# Side-chain swaps in a nanobody against a DUF4440 protein

The target was a DUF4440 domain-containing protein from Bacillales.

Target sequence: MAMNRRLVTDADFQEAMDRQSKVRVFQDDHIVDSGVVITRFTDSFIVTQAGVSDVTYHSRSSCEFFEMKKR

Starting nanobody (VHH), numbered sequentially along the chain: QVQLVESGGGLVQPGGSLRLSCAASGFDYEKFEVPLMGWFRQAPGQGLEAVAAINTFSGIPYYADSVKGRFTISRDNSKNTLYLQMNSLRAEDTAVYYCAATAVYRDDQSRRYWYWGQGTLVTVSS

Backbone model:
Amino acid sequence: MAMNRRLVTDADFQEAMDRQSKVRVFQDDHIVDSGVVITRFTDSFIVTQAGVSDVTYHSRSSCEFFEMKKR
Amino acid sequence: QVQLVESGGGLVQPGGSLRLSCAASGFDYEKFEVPLMGWFRQAPGQGLEAVAAINTFSGIPYYADSVKGRFTISRDNSKNTLYLQMNSLRAEDTAVYYCAATAVYRDDQSRRYWYWGQGTLVTVSS
Repeated sequence: MAMNRRLVTDADFQEAMDRQSKVRVFQDDHIVDSGVVITRFTDSFIVTQAGVSDVTYHSRSSCEFFEMKKR
Repeated sequence: QVQLVESGGGLVQPGGSLRLSCAASGFDYEKFEVPLMGWFRQAPGQGLEAVAAINTFSGIPYYADSVKGRFTISRDNSKNTLYLQMNSLRAEDTAVYYCAATAVYRDDQSRRYWYWGQGTLVTVSS
């Protein structure tokens, strides 16, 4: 199974925001969010939006973020 | 004290337009950030539906499928005012429209509150 690109650096997150990439979020071996767009990041957290009213703050240190491929 | 004050509701014929406004005040931005401001509606006998929202970090608007292409959300950052331009109105758009904002504590992002306006009635009828 091919892995999606992992987002790690500020440049990675900024690029994903600029392109409005869909992202999958993992915490402790679980998908906690998928198909979401990153709307802000700091040293501590990554903010995503899934739907009209669904905004979530994810811990940057405890979560992993993967850019979902578009075909 | 946080206040959201809506205006612009009324009676309009099908195919018509209305512009809703929401003046926001009283947020303590030193304690809170406000990631999302938006509009919700409730038709008689129905549940609350999210209509449109703007992400305040990115400026990107989000719309319910039922209003895409007809409604436009915008925000005047200098006046802390949210707008909903409603075009091509239909009878099924009849509802009380509420302005809403979510506030998240800067020191504890798990603490999240919703603030709501009083609602403004939109009636679309022949």

All structures and changes in binding described here were predicted by computation, and none was measured.

1. With N55Q, the binder was predicted to hold the target less tightly. In the starting design, Asn55 of CDR2 hydrogen-bonded to the target's Thr39 and Gln49 and rested against Thr39. The mutant could not be placed reliably on the target. Glutamine carries the same amide one carbon farther out, so these bonds probably depended on the shorter reach.

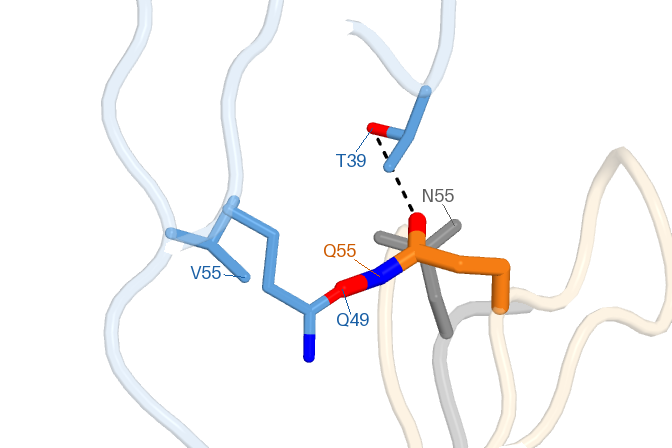
The N55Q swap near target Thr39, Gln49 and Val55, with the old side chain in gray, the new one in orange and target residues in blue. The close-ups each come from a single predicted structure, whose polar contacts are dashed; the description keeps to bonds found in a majority of the models.

2. Following L36Y, the complex showed impaired binding in the prediction. Leu36 of CDR1 had lain against the target's Ser53 and Val55, whereas tyrosine left the binding arrangement uncertain. Its long, rigid ring may have fitted poorly where the branched leucine had sat.

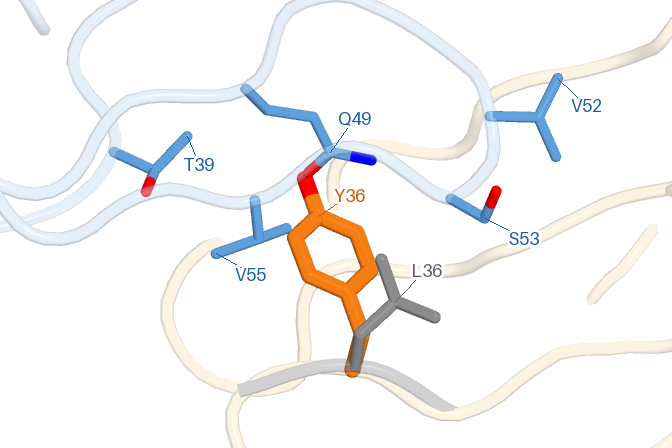
L36Y laid onto the parent's pose, near target Val52, Ser53 and Val55.

3. The Q109Y mutant was expected to bind the target about equally well. Glutamine and tyrosine at this CDR3 position both touched the target's Phe45 and Tyr57, and adding a ring beside those aromatics brought no evident benefit. The starting design remained the parent sequence.

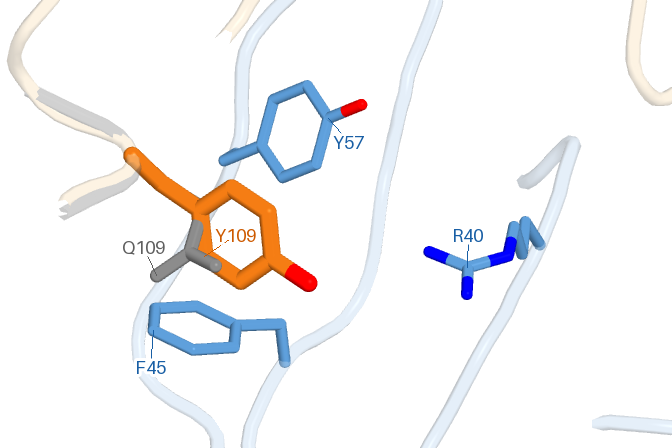
Q109Y beside target Arg40, Phe45 and Tyr57.

4. With Y62Q, the binder was predicted to grip the target far more tightly. Tyr62 of CDR2 had pressed against the target's Gln49 and Val52, while glutamine only grazed those residues and Gly51. The contacts alone did not explain the gain, though a bulky ring may have been awkward beside this target loop. This mutant became the parent sequence.

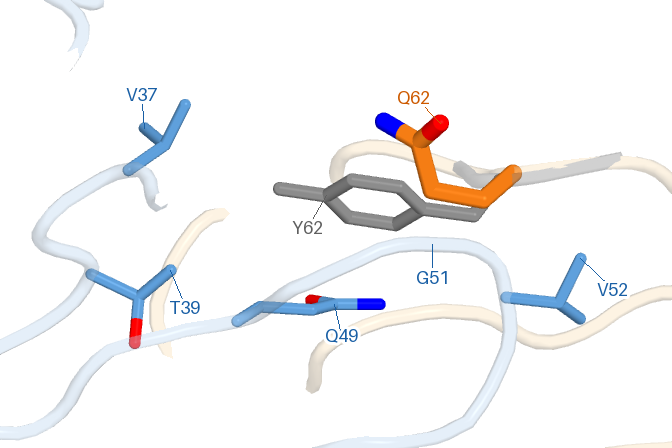
Y62Q beside target Gln49, Gly51 and Val52.

5. Following P35F, modelled binding was severely impaired. Pro35 of CDR1 had sat against the target's Val55, and no dependable complex emerged with phenylalanine. Proline is compact and restrains the backbone, so the added bulk, a loosened loop or both could have been responsible.

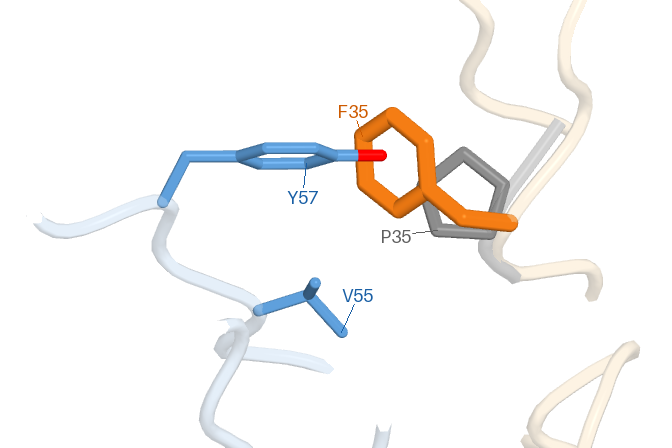
P35F superimposed on the parent's pose, with target Val55 and Tyr57.

6. The Q109Y mutant, now built on the parent sequence carrying Gln62, was predicted to bind about as well as that parent. Either side chain again lay against the target's Phe45 and Tyr57, and the swap was not kept.

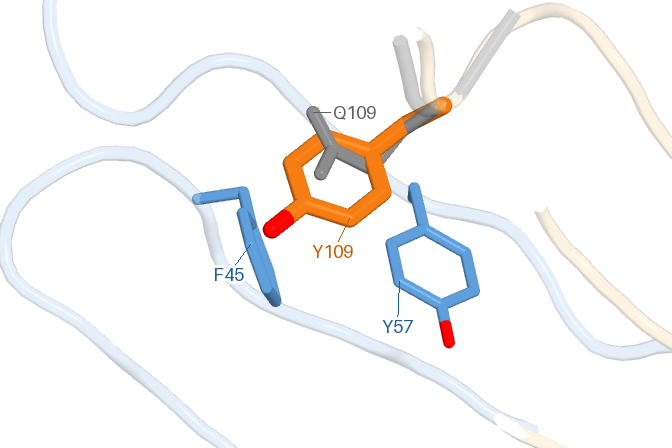
Q109Y with target Phe45 and Tyr57.

7. With E33R, the binder appeared in the model to bind far less tightly. Glu33 of CDR1 had formed a salt bridge with the target's Arg40, and it both hydrogen-bonded to and leaned on the target's Tyr57. The mutant had no trustworthy placement. Reversing the charge presumably turned attraction to Arg40 into repulsion.

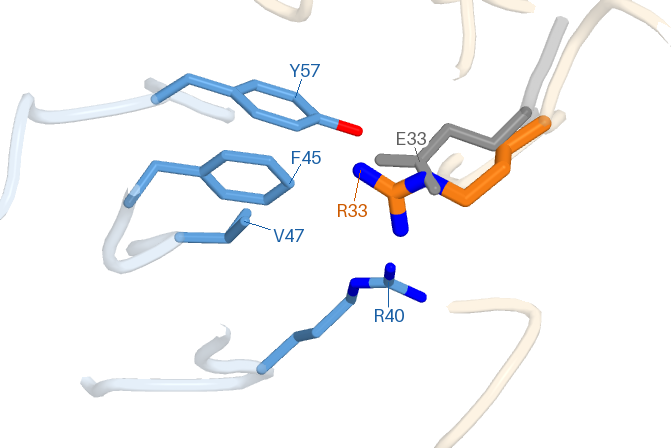
E33R laid onto the parent's pose, near target Arg40, Phe45 and Tyr57.

8. Following S58V, the complex showed improved predicted binding. Ser58 of CDR2 had only brushed the target's Thr39, whereas valine settled against both Thr39 and Met17, a residue in a target helix. The binder's Arg112 also gained contact with target Val55. Trading a small hydroxyl group for a branched hydrocarbon plausibly covered more nonpolar surface, and Val58 joined the parent sequence.

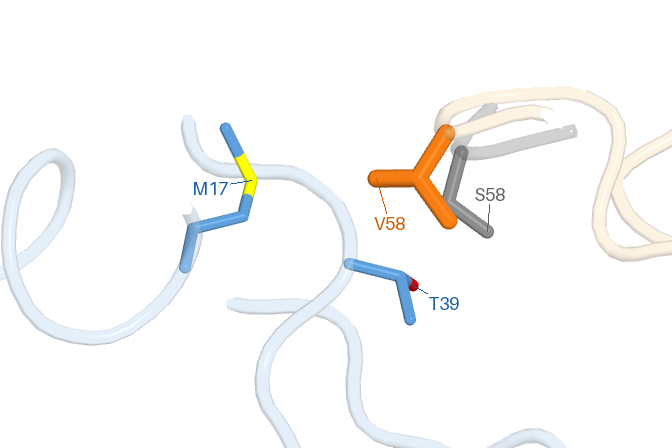
S58V beside target Met17 and Thr39.

9. The Q109Y mutant of this updated parent sequence was computed to bind about equally well. Here the binder's Gln109 touched only the target's Tyr57, while tyrosine reached Phe45 too. The wider contact brought no clear advantage, so glutamine stayed.

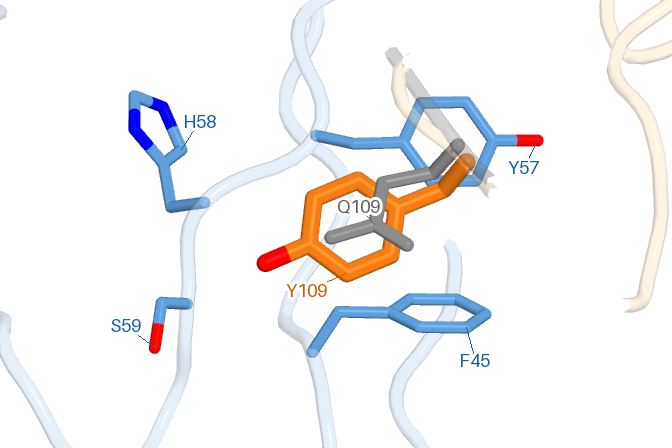
Q109Y among target Phe45, Tyr57, His58 and Ser59.

10. With E33M, the binder was predicted to hold the target much more weakly. Methionine could not reproduce the salt bridge from Glu33 to target Arg40 and is a poor hydrogen-bond partner for target Tyr57, and the mutant's position on the target was unresolved. Since a neutral side chain also fared badly, repulsion was unlikely to be the whole explanation for E33R.

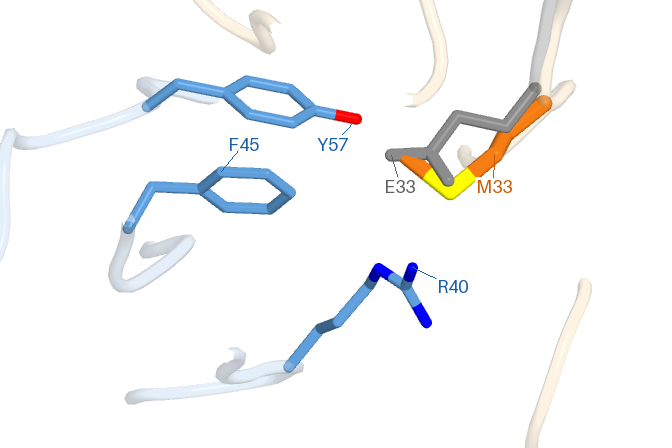
E33M overlaid on the parent's pose, with target Arg40, Phe45 and Tyr57.

11. Following A53K, computed binding fell sharply. Ala53 of CDR2 had nestled against the target's Val52, and the lysine mutant gave no reliable complex. A spot suited to a methyl group probably offered neither room for a long side chain nor compensation for burying its charge.

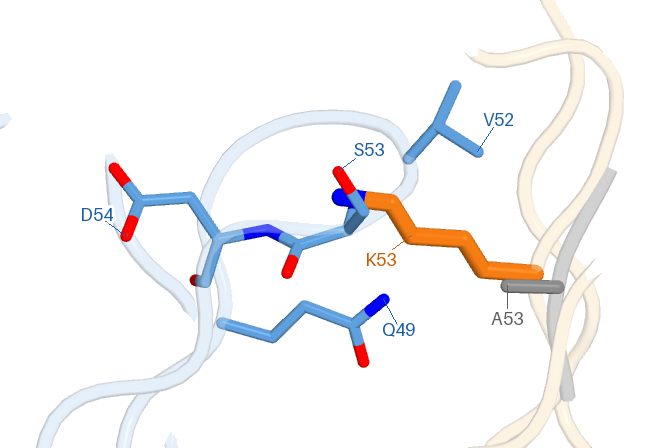
A53K laid onto the parent's pose, near target Val52, Ser53 and Asp54.

12. The Q62Y mutant, which restored the starting residue, was expected to bind worse. Gln62 had only skimmed the target's Gln49, Gly51 and Val52, whereas tyrosine lay against Gln49 and hydrogen-bonded to Gln20. As in mutant 4, the residue with the more substantial contacts ranked lower, a reminder that a modelled hydrogen bond need not be a net gain. The parent sequence kept Gln62.

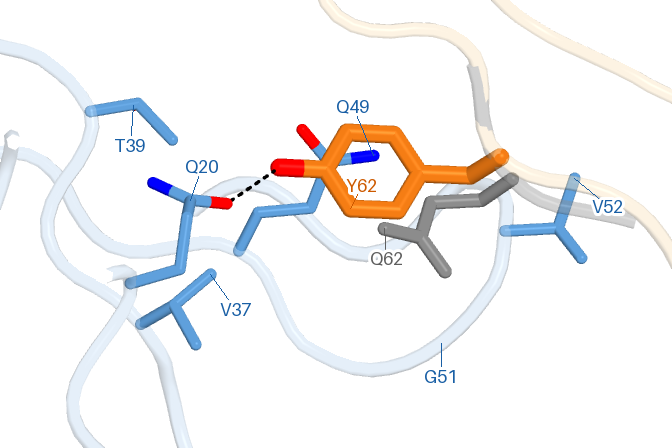
Q62Y with target Gln20, Gln49, Gly51 and Val52.

13. With L36T, the binder's predicted hold on the target was far weaker. Leucine's contact with the target's Ser53 and Val55 gave way to an uncertain binding arrangement. Threonine is shorter and more polar, and may have left that surface poorly covered. Taken with L36Y, this suggested a need for a nonpolar side chain of about leucine's size and shape.

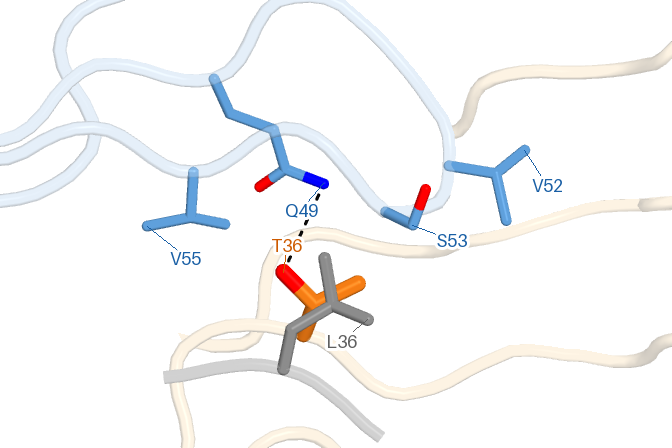
L36T beside target Gln49, Val52, Ser53 and Val55.

14. Following F57I, the modelled complex showed greatly impaired binding. The binder's Phe57, in CDR2, had stretched across the target's Thr39, Arg40 and Val47, and the mutant could not be positioned with confidence. Isoleucine is also hydrophobic, so the broad, flat shape of the ring was probably what suited these strands.

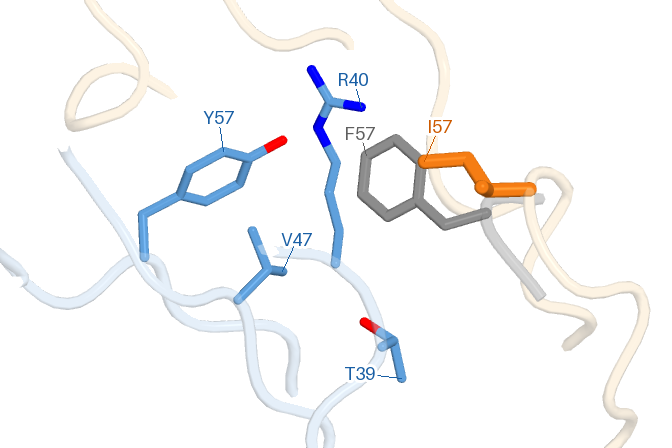
F57I superimposed on the parent's pose, with target Thr39, Arg40 and Val47.

15. The E33W mutant was predicted to bind far worse. Tryptophan offered a large ring but no negative charge for target Arg40, nor a similar acceptor for the hydroxyl of target Tyr57, and no convincing complex resulted. Positive, flexible nonpolar and aromatic replacements had each been costly, which pointed to the carboxylate of Glu33 as the feature that mattered.

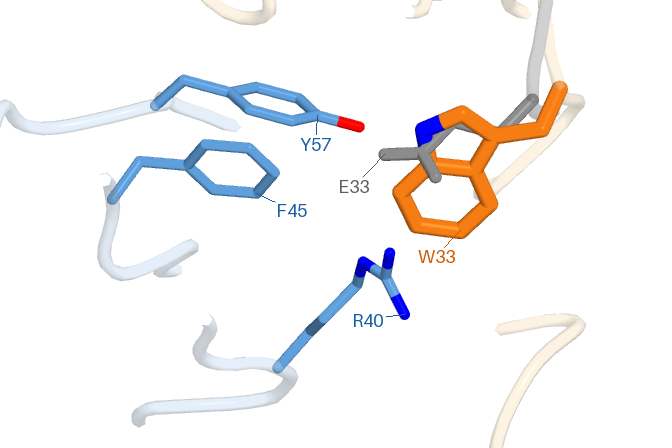
E33W overlaid on the parent's pose, near target Arg40, Phe45 and Tyr57.

16. With I60L, the binder was computed to bind less tightly. Both isomers at this CDR2 position touched the target's Gln20, but in the mutant the binder's nearby Val58 lost its contact with target Met17. Moving the side chain's branch point may have shifted the loop enough to disturb that neighbour, and Ile60 was retained.

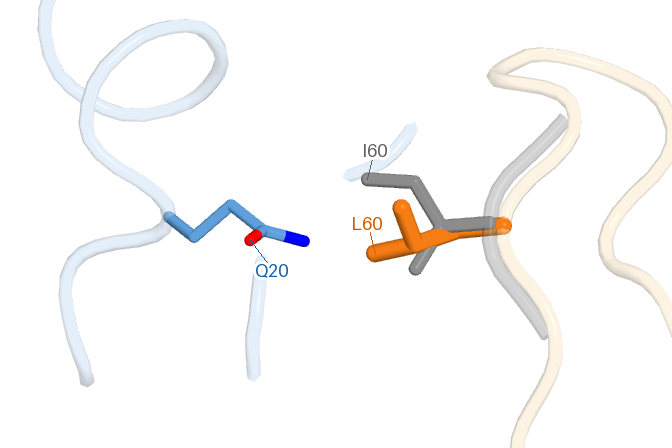
I60L beside target Gln20.

17. Following F57E, predicted binding dropped steeply. Glutamate might in principle have paired with target Arg40, but it removed the ring that had covered Thr39, Arg40 and Val47, and the mutant's placement was unreliable. As with isoleucine, the loss of a flat aromatic face was a likely cause.

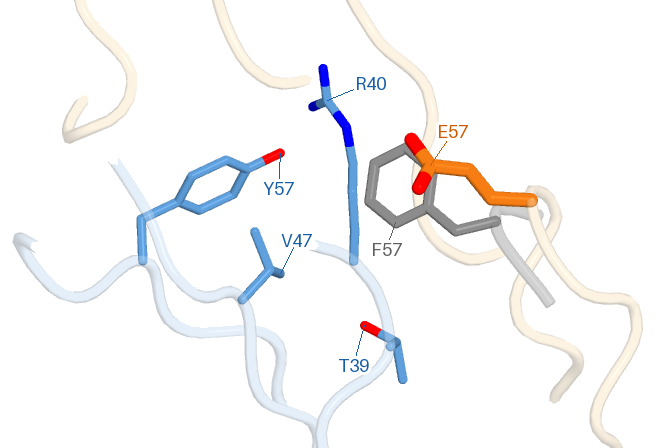
F57E among target Thr39, Arg40, Val47 and Tyr57.

18. The T102L mutant was expected to bind the target better. Thr102 of CDR3 had made no consistent contact with the target, whereas leucine reached its Val55. The binder's Arg112 stopped resting against that valine but still hydrogen-bonded to its backbone. A longer, wholly nonpolar side chain was plausibly a better partner for Val55, and Leu102 entered the parent sequence.

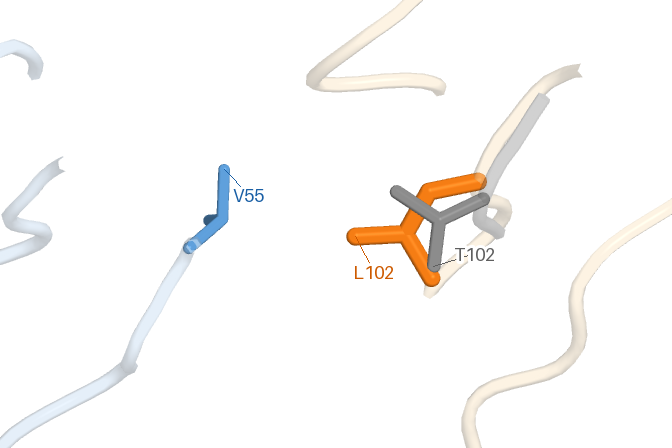
T102L beside target Val55.

19. With Q109Y on the parent sequence carrying Leu102, the binder was predicted to bind about as tightly as before. Both residues met the target's Phe45 and Tyr57, and glutamine was kept. None of the changes elsewhere had uncovered a preference between the two.

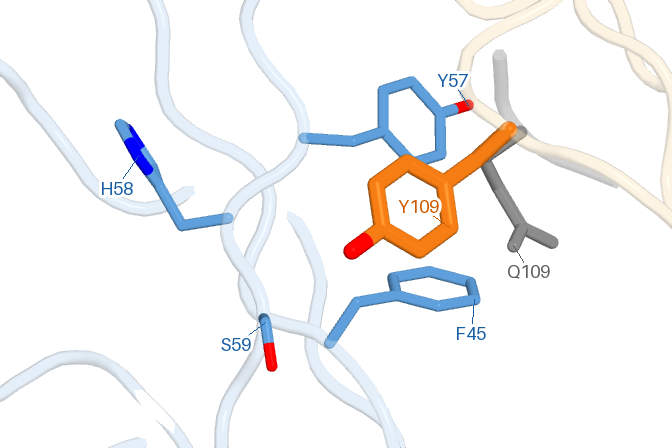
Q109Y near target Phe45, Tyr57, His58 and Ser59.

The best design overall combined Y62Q, S58V and T102L. It was predicted to bind far better than the starting design, and its interface was modelled with confidence.

Final sequence: QVQLVESGGGLVQPGGSLRLSCAASGFDYEKFEVPLMGWFRQAPGQGLEAVAAINTFVGIPQYADSVKGRFTISRDNSKNTLYLQMNSLRAEDTAVYYCAALAVYRDDQSRRYWYWGQGTLVTVSS

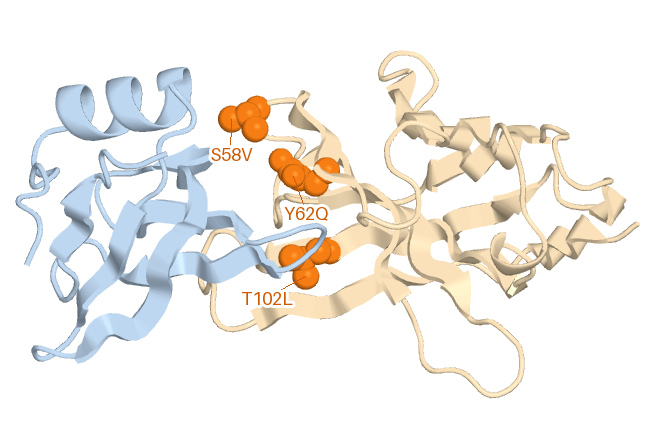
The whole final complex, with the target in pale blue, the binder in pale orange and the side chains changed by S58V, Y62Q and T102L as orange spheres.

Against this target, the predictions favoured well-placed polar groups alongside closely fitted nonpolar ones. On the polar side, they preferred glutamate at binder position 33, facing the target's Arg40 and Tyr57, and the short amide of asparagine at 55, facing Thr39 and Gln49. On the nonpolar side, they favoured the binder's aromatic Phe57 over target Thr39 and Arg40, its small Ala53 against target Val52, and its Pro35, Leu36 and Leu102 around target Val55.

Elsewhere in CDR2, the predictions preferred valine at 58 to reach target Met17 and Thr39, isoleucine over leucine at 60, and glutamine over tyrosine at 62, where it lay against target Gly51 in the final model. Binder position 109 accepted glutamine and tyrosine about equally. The changes predicted to be worth avoiding were removing the carboxylate at 33 or the ring at 57, lengthening the amide at 55, putting large side chains at 35 or 53, and replacing Leu36 with something bulkier or with something smaller and more polar.